Substitutions in a minibinder against a nucleotidyltransferase substrate-binding family protein

The target is a nucleotidyltransferase substrate-binding family protein, with this sequence: MKKLDNFANCLDILKQADFELADSNDIYRMGVVGQFNLTFELAWKALQEVLRMHGVEGAETGSPREILQVGYKVGFVNDSSVWLLMLKKRNTSIHIYNEEEIDELIVFIRDSFIPAFTDLEETLQEKLIEVDEW

The starting design is a minibinder of 94 residues: GAQELIRQIEAAIAEISAFIEEVNNAPEVTREHIMRLKRMLLYLLKLIRQLRKAATTPEENALVYKYFKQLRKFIAALQEIKKRYREQRARENQ

Predicted complex (target, then binder):
Amino acid sequence: MKKLDNFANCLDILKQADFELADSNDIYRMGVVGQFNLTFELAWKALQEVLRMHGVEGAETGSPREILQVGYKVGFVNDSSVWLLMLKKRNTSIHIYNEEEIDELIVFIRDSFIPAFTDLEETLQEKLIEVDEW
Amino acid sequence: GAQELIRQIEAAIAEISAFIEEVNNAPEVTREHIMRLKRMLLYLLKLIRQLRKAATTPEENALVYKYFKQLRKFIAALQEIKKRYREQRARENQ
């Protein structure tokens, strides 16, 4: 439950980002990238927590990629291509020095990643209510 | 529209709050308590999802955010109630 709360709170902050300011302010833009990276980390950890509560095999340990793949196989993650793109962008974001690459990432965050995070958060709430642990 | 959903959500929140208090004051947690709370929370989740899809104004989006936060608090309460139920059963099996 705590990891889902952390994910949800971090996502709420990311959703409040001023993307017009990110377009014109270099430090703020990097703050949005940082918030995305943190949200992604909390997202897959929240996914792992809920998968474990449901007794899903393969959720005990693993890389972000492995946990996302398990989540996709059991239907907790719906848009595997977007999530794999997030992983790629997170893995390369600490080495980005090119403004064009950062601008591209900001567009993905606004238009693709935030909706996917939102869908996951809602799905995990549903799965947490549904879990049968009598 | 959105206004009817908001009224339904507020009513559901009040009903769930009252039921959680009822369960917290009960001498024992029953299976029926947990099953009813699960149904109430799934219904609330459905309504909030509908409001999110219908929301078009900053005020409506702020309400969606507020309602999801409330839902998370209710889910935490469900987990505590389940824990209390499991502890009761462990004592009964001694």

All structures and outcomes here are predictions, with no measurement of binding behind them.

Trial 1 makes F68->Y + R72->E in the binder's third helix. F68 rests against target E122, while R72 forms salt bridges with target D5, D12 and E121, hydrogen-bonds to N9 and touches A8. The calculation has no real preference between the variant and the starting design, which remains the best design so far. Y68 adds a hydrogen bond to target E122, and binder K69 pairs with target D12, but E72 puts a negative charge near target D12 and E121. The new bonds may offset this repulsion, although the paired substitutions cannot be judged separately.

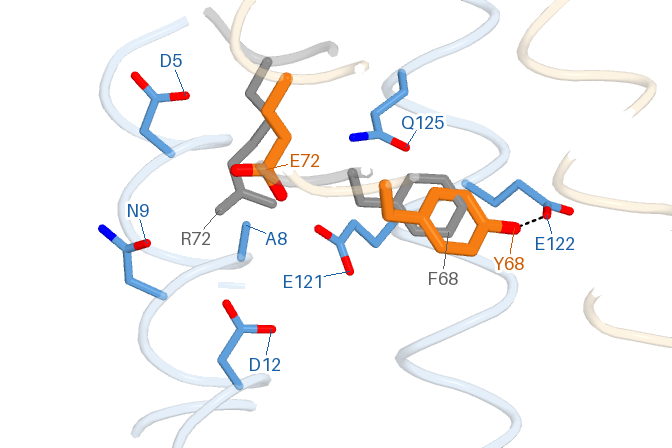
F68->Y + R72->E near target D5, D12, E121 and E122, with old side chains in gray, new ones in orange and target residues in blue. The close-ups each come from a single predicted structure, whose polar contacts are dashed; a bond that most other predictions lack is treated as absent in the text.

Trial 2 is L71->N, also in the third helix, where the leucine only grazes target Q125. The calculation strongly disfavors it, and it is dropped. The variant cannot be placed reliably on the target, so its contacts are uncertain. Losing such a faint contact hardly explains the result. Leucine may instead support the binder's own helical packing, a job for which the polar, helix-weakening asparagine is poorly suited.

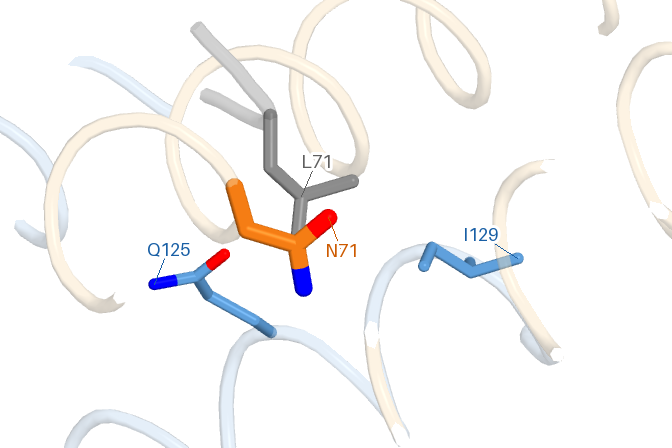
L71->N beside target Q125 and I129, with the variant superimposed on the earlier design's pose.

In trial 3, R86->K alters a residue late in the third helix that brushes target E133. The calculation is indifferent, so R86 stays. Lysine keeps both the positive charge and the marginal contact, which probably explains the tie. Elsewhere, binder R72 loses its links to target D5 and N9 without evident cost.

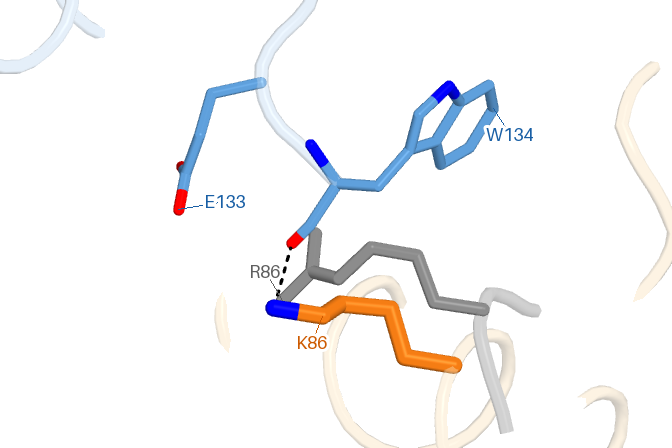
R86->K next to target E133 and W134.

Trial 4 tests Y85->L. This binder tyrosine lies against W134, the last residue of the target chain. The result is level with the starting design, and the substitution is not kept. Leucine finds no lasting partner, and binder M35 also loses touch with the tryptophan. W134 belongs to a terminal loop that may be mobile, so covering it here seems to count for little.

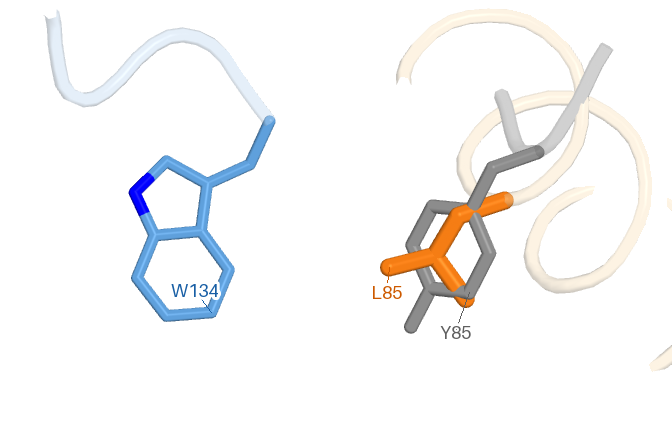
Y85->L alongside target W134.

Trial 5 makes R72->N alone, replacing the arginine that reaches the target's acidic D5, D12 and E121. This variant is disfavored by the calculation and set aside. The short, neutral asparagine hydrogen-bonds to target Q125 but makes none of the salt bridges. Their loss is a plausible cause, yet glutamate at this position was tolerated alongside Y68 in trial 1. Either the other changes there compensated, or asparagine's poor fit to a helix matters as well as the charge.

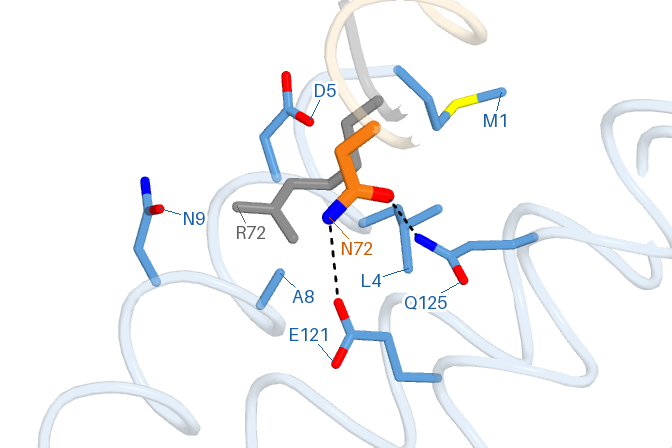
R72->N among target D5, A8, N9, E121 and Q125.

Trial 6 moves toward the end of the third helix with R89->L, where the arginine has only a glancing contact with target W134. It is neither favored nor disfavored, and R89 remains. The leucine does not engage the target in any sustained way. The position probably lies too far out on the rim for this exchange to matter.

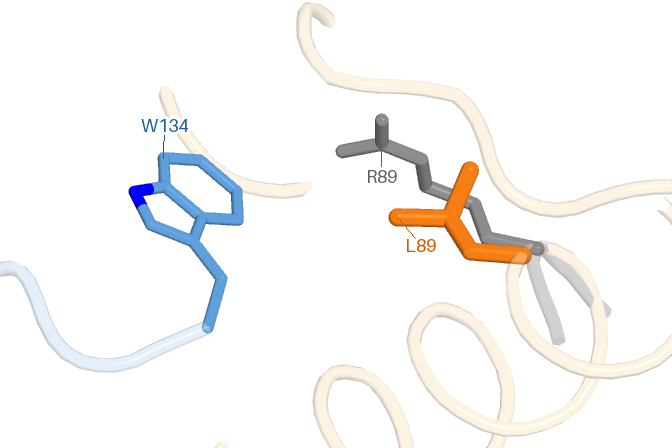
R89->L in the vicinity of target W134.

Trial 7 introduces R52->H in the second helix, where the arginine forms a salt bridge with target E122. The calculation rates the two designs about equally, so the starting design stands. Histidine hydrogen-bonds to the same glutamate, suggesting that a polar partner can serve here without a full positive charge. The hydrogen bond from binder R72 to target N9 disappears, again with no apparent penalty.

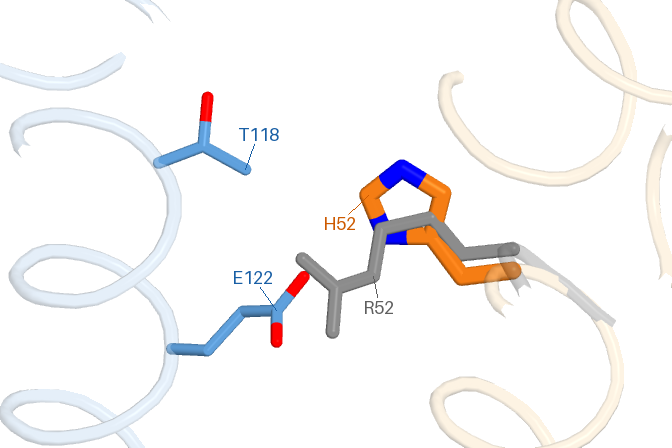
R52->H facing target T118 and E122.

Trial 8 is K73->A, at a third-helix position with no persistent contact with the target. The outcome is essentially unchanged, and the lysine is retained. Alanine makes no contact either. It is comfortable in a helix, so the exchange likely leaves both fold and interface much as they were.

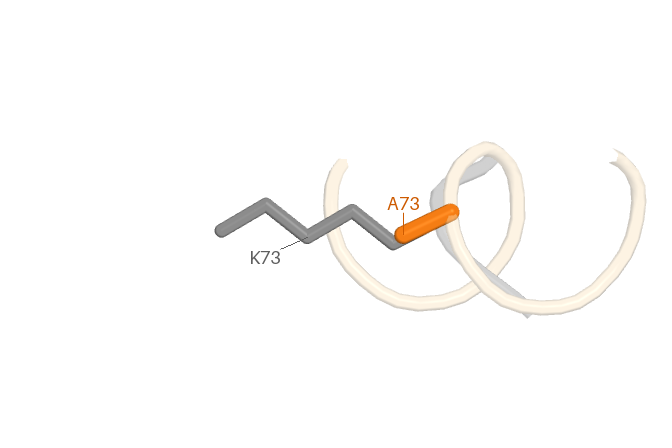
K73->A, with no target residue near enough to be shown.

In trial 9, Q79->F replaces a third-helix glutamine that lightly touches target M53, L128 and E133. The calculation favors this variant, which becomes the best design so far. The phenylalanine ring settles against target M53 and L128. A polar amide has little to offer these hydrophobic side chains, whereas an aromatic ring can shield them from water, the likely source of the gain. Because the substitution is made alone, the credit belongs to it.

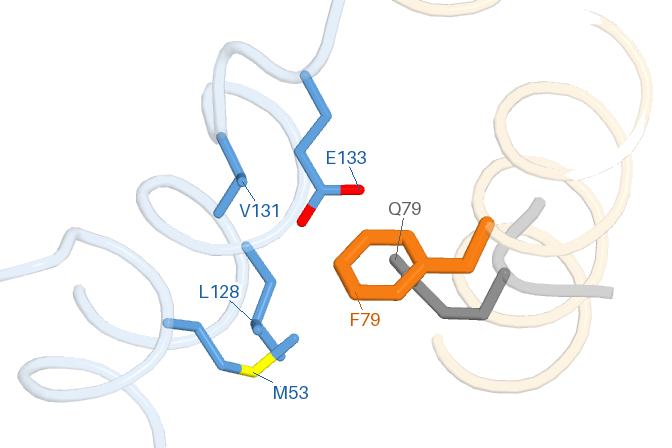
Q79->F with target M53, L128, V131 and E133.

Trial 10 adds I34->M + K38->Y to the F79 design, both in the second helix. I34 contacts target W134, and K38 lies along target I129 while hydrogen-bonding to the backbone of V131. The pair is heavily disfavored and is discarded. M34 still meets the tryptophan and Y38 sits against target I129 and E130, but the backbone hydrogen bond is gone. Lysine offers a flexible hydrocarbon stem with a donor at its tip, a combination that a rigid ring may be unable to reproduce. The methionine could also share the blame.

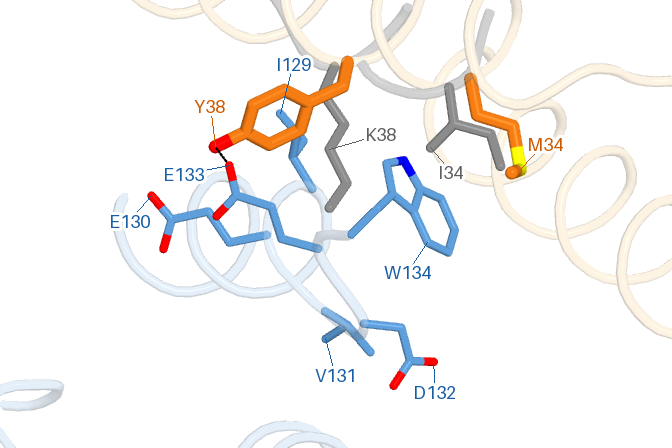
I34->M + K38->Y beside the target stretch from I129 to W134.

Trial 11 makes Y65->R + F68->R in the third helix, where Y65 leans on target D12 and F68 on target E122. This pair is favored by the calculation, and it joins F79 in the best design so far. R65 lies against target D12 and Q16. R68 keeps the contact with target E122 and forms salt bridges with E121 and E122, despite the nearby positive charge of target K15. Binder L45 and L71 also close up against target Q125. Arginines plausibly suit this acidic surface better than aromatic rings, though neither substitution can be credited alone.

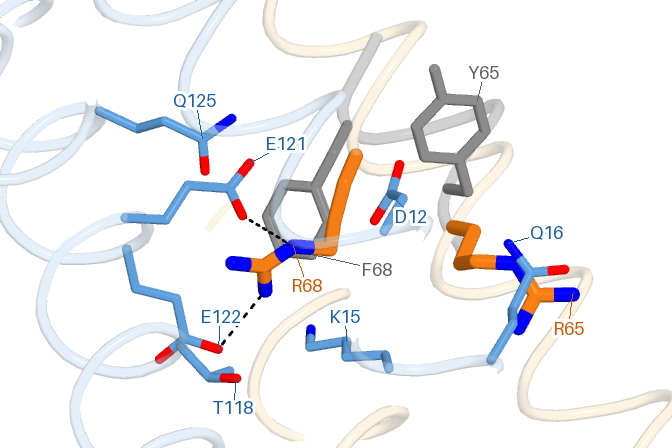
Y65->R + F68->R opposite target D12, K15, Q16, E121 and E122.

Trial 12 tries L41->Y, at a second-helix leucine that presses against target I129. The variant is disfavored by a wide margin, so L41 stays. Tyrosine still touches I129 and adds a hydrogen bond to target Q125. However, binder K38 loses its bond to the target V131 backbone, while binder R31 and L45 lose contact with target W134 and Q125, respectively. The larger ring probably displaces its neighbors, costing more than the new hydrogen bond returns.

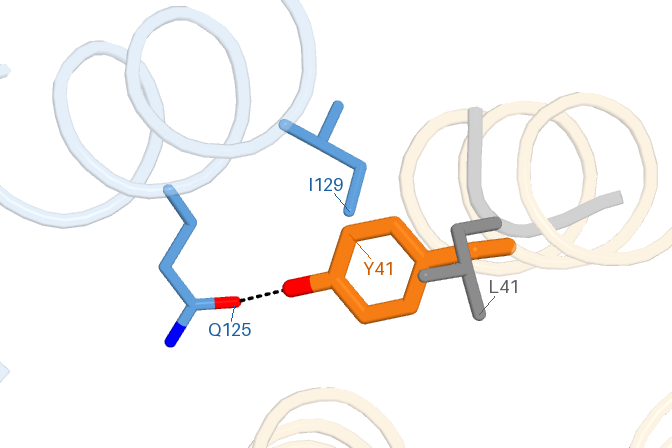
L41->Y near target Q125 and I129.

Trial 13 is Y85->W, returning to the binder tyrosine that rests on target W134. The calculation sees little difference, and the tyrosine is kept. W85 maintains the contact, while binder R86 no longer lies against W134. With both leucine and tryptophan tolerated, side-chain size seems unimportant at this edge of the interface.

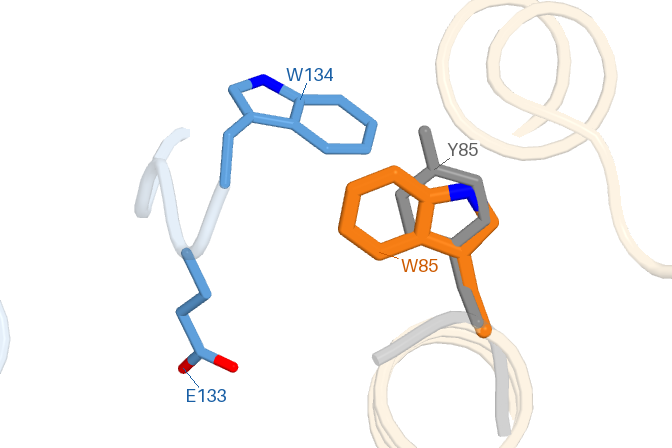
Y85->W next to target E133 and W134.

Trial 14 combines R31->L in the second helix with I75->Y in the third. R31 touches target W134, and I75 nestles among target M1, Q125 and I129. The calculation sharply disfavors the combination, and neither substitution is carried forward. L31 still reaches W134, but Y75 contacts target L128 and I129 and gives up M1 and Q125. Around it, binder L78 loses target I129, F79 loses target M53, and R72 loses its salt bridge to target E121. This pattern suggests that tyrosine is too bulky for position 75, though an effect of L31 cannot be excluded.

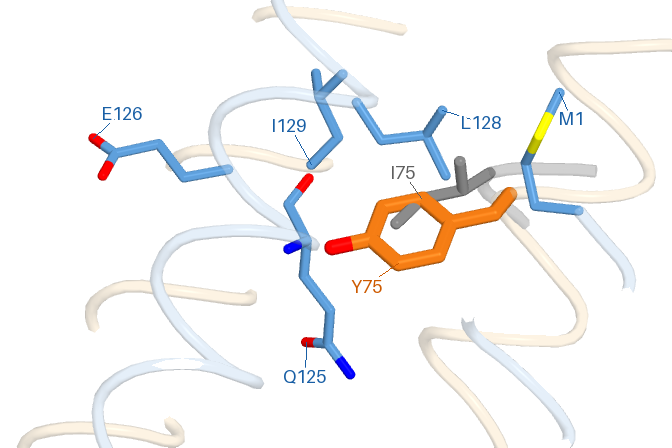
I75->Y among target M1, Q125, E126, L128 and I129.

Trial 15 makes L41->I, exchanging the leucine against target I129 for its isomer. It is disfavored, though less severely than tyrosine, and leucine is retained. I41 still contacts I129, but binder L71 comes away from target Q125 and binder R68 lies less closely against target E122. Isoleucine branches nearer the backbone, which may shift the packing. Together, the substitutions at 41 suggest that leucine's particular shape matters, beyond its being hydrophobic.

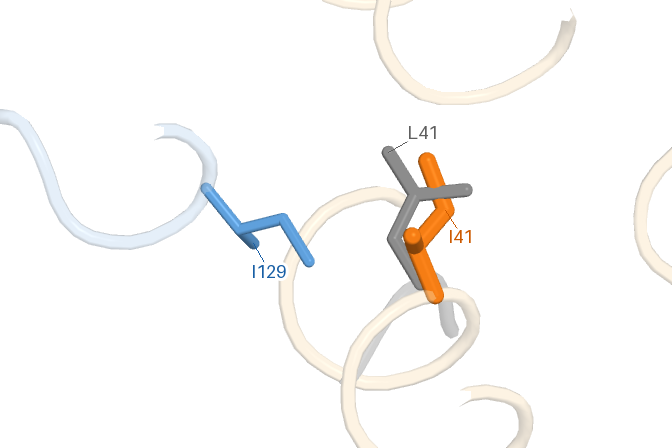
L41->I against target I129.

Trial 16 pairs K38->L + R52->K in the second helix. K38 contacts target I129 and the V131 backbone, while R52 touches target T118 and forms a salt bridge with E122. The calculation disfavors the variant, leaving the best design so far unchanged. K52 preserves the salt bridge but not the T118 contact. L38 stays against I129 but has no side-chain donor for V131. Since histidine was tolerated at 52 and trial 10 also lost this backbone bond, position 38 is the likelier cause, although it is never changed alone.

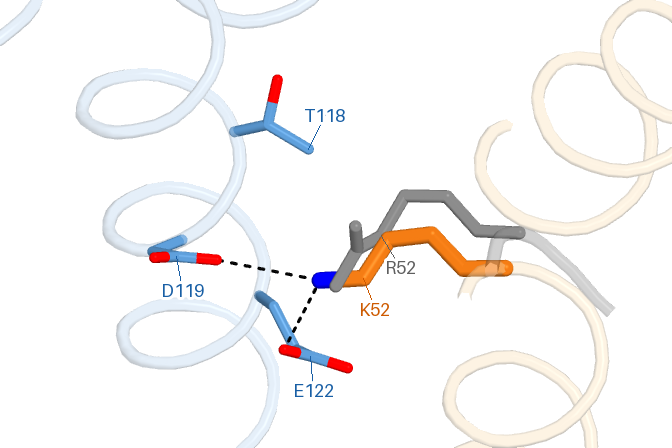
R52->K near target T118, D119 and E122.

Trial 17 makes R49->I + R68->I. In the second helix, R49 forms salt bridges with target E122 and E126, and in the third, R68 does so with target E121 and E122. The calculation comes out about even, and both arginines stay. I49 rests against target E122, whereas I68 scarcely reaches E121. Meanwhile, binder R65 gains a salt bridge to target D12 and binder L42 meets target E130. These gains, and the removal of a positive charge near target K15, may make up for the lost salt bridges, but the contacts do not fully explain the tie.

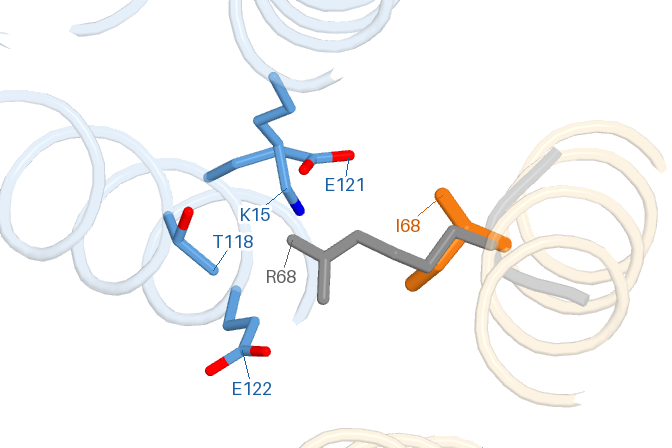
R68->I beside target K15, T118, E121 and E122.

The best design overall is the one from trial 11, carrying Y65->R + F68->R + Q79->F. The calculation strongly favors it over the starting design and models its interface with confidence. Its sequence is: GAQELIRQIEAAIAEISAFIEEVNNAPEVTREHIMRLKRMLLYLLKLIRQLRKAATTPEENALVRKYRKQLRKFIAALFEIKKRYREQRARENQ

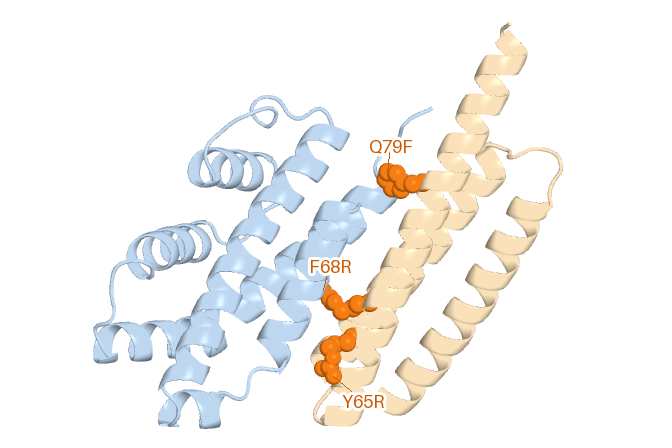
The whole final complex, with the target in pale blue, the binder in pale orange and the side chains that differ from the start as orange spheres.

For this target, the predictions favor a closely fitted hydrophobic center around target I129, formed by binder L41, L42, I75 and L78 and extended by phenylalanine at 79 onto target M53, L128 and V131. Leucine is preferred at 41 and at 71, which sits beside target Q125. Binder K38 and K82 hydrogen-bond to the target V131 backbone, and the trials point to keeping a long, flexible donor at 38.

Opposite the target's acidic D5, D12, E121, E122 and E126, the favored design places arginines at 49, 52, 65, 68 and 72, though several of their salt bridges appear replaceable. Binder positions 73, 85, 86 and 89 tolerate the substitutions tried and gain nothing from them. The predictions argue against tyrosine or isoleucine at 41, asparagine at 71 or 72 and, less certainly, a bulky ring at 75 or the loss of lysine at 38.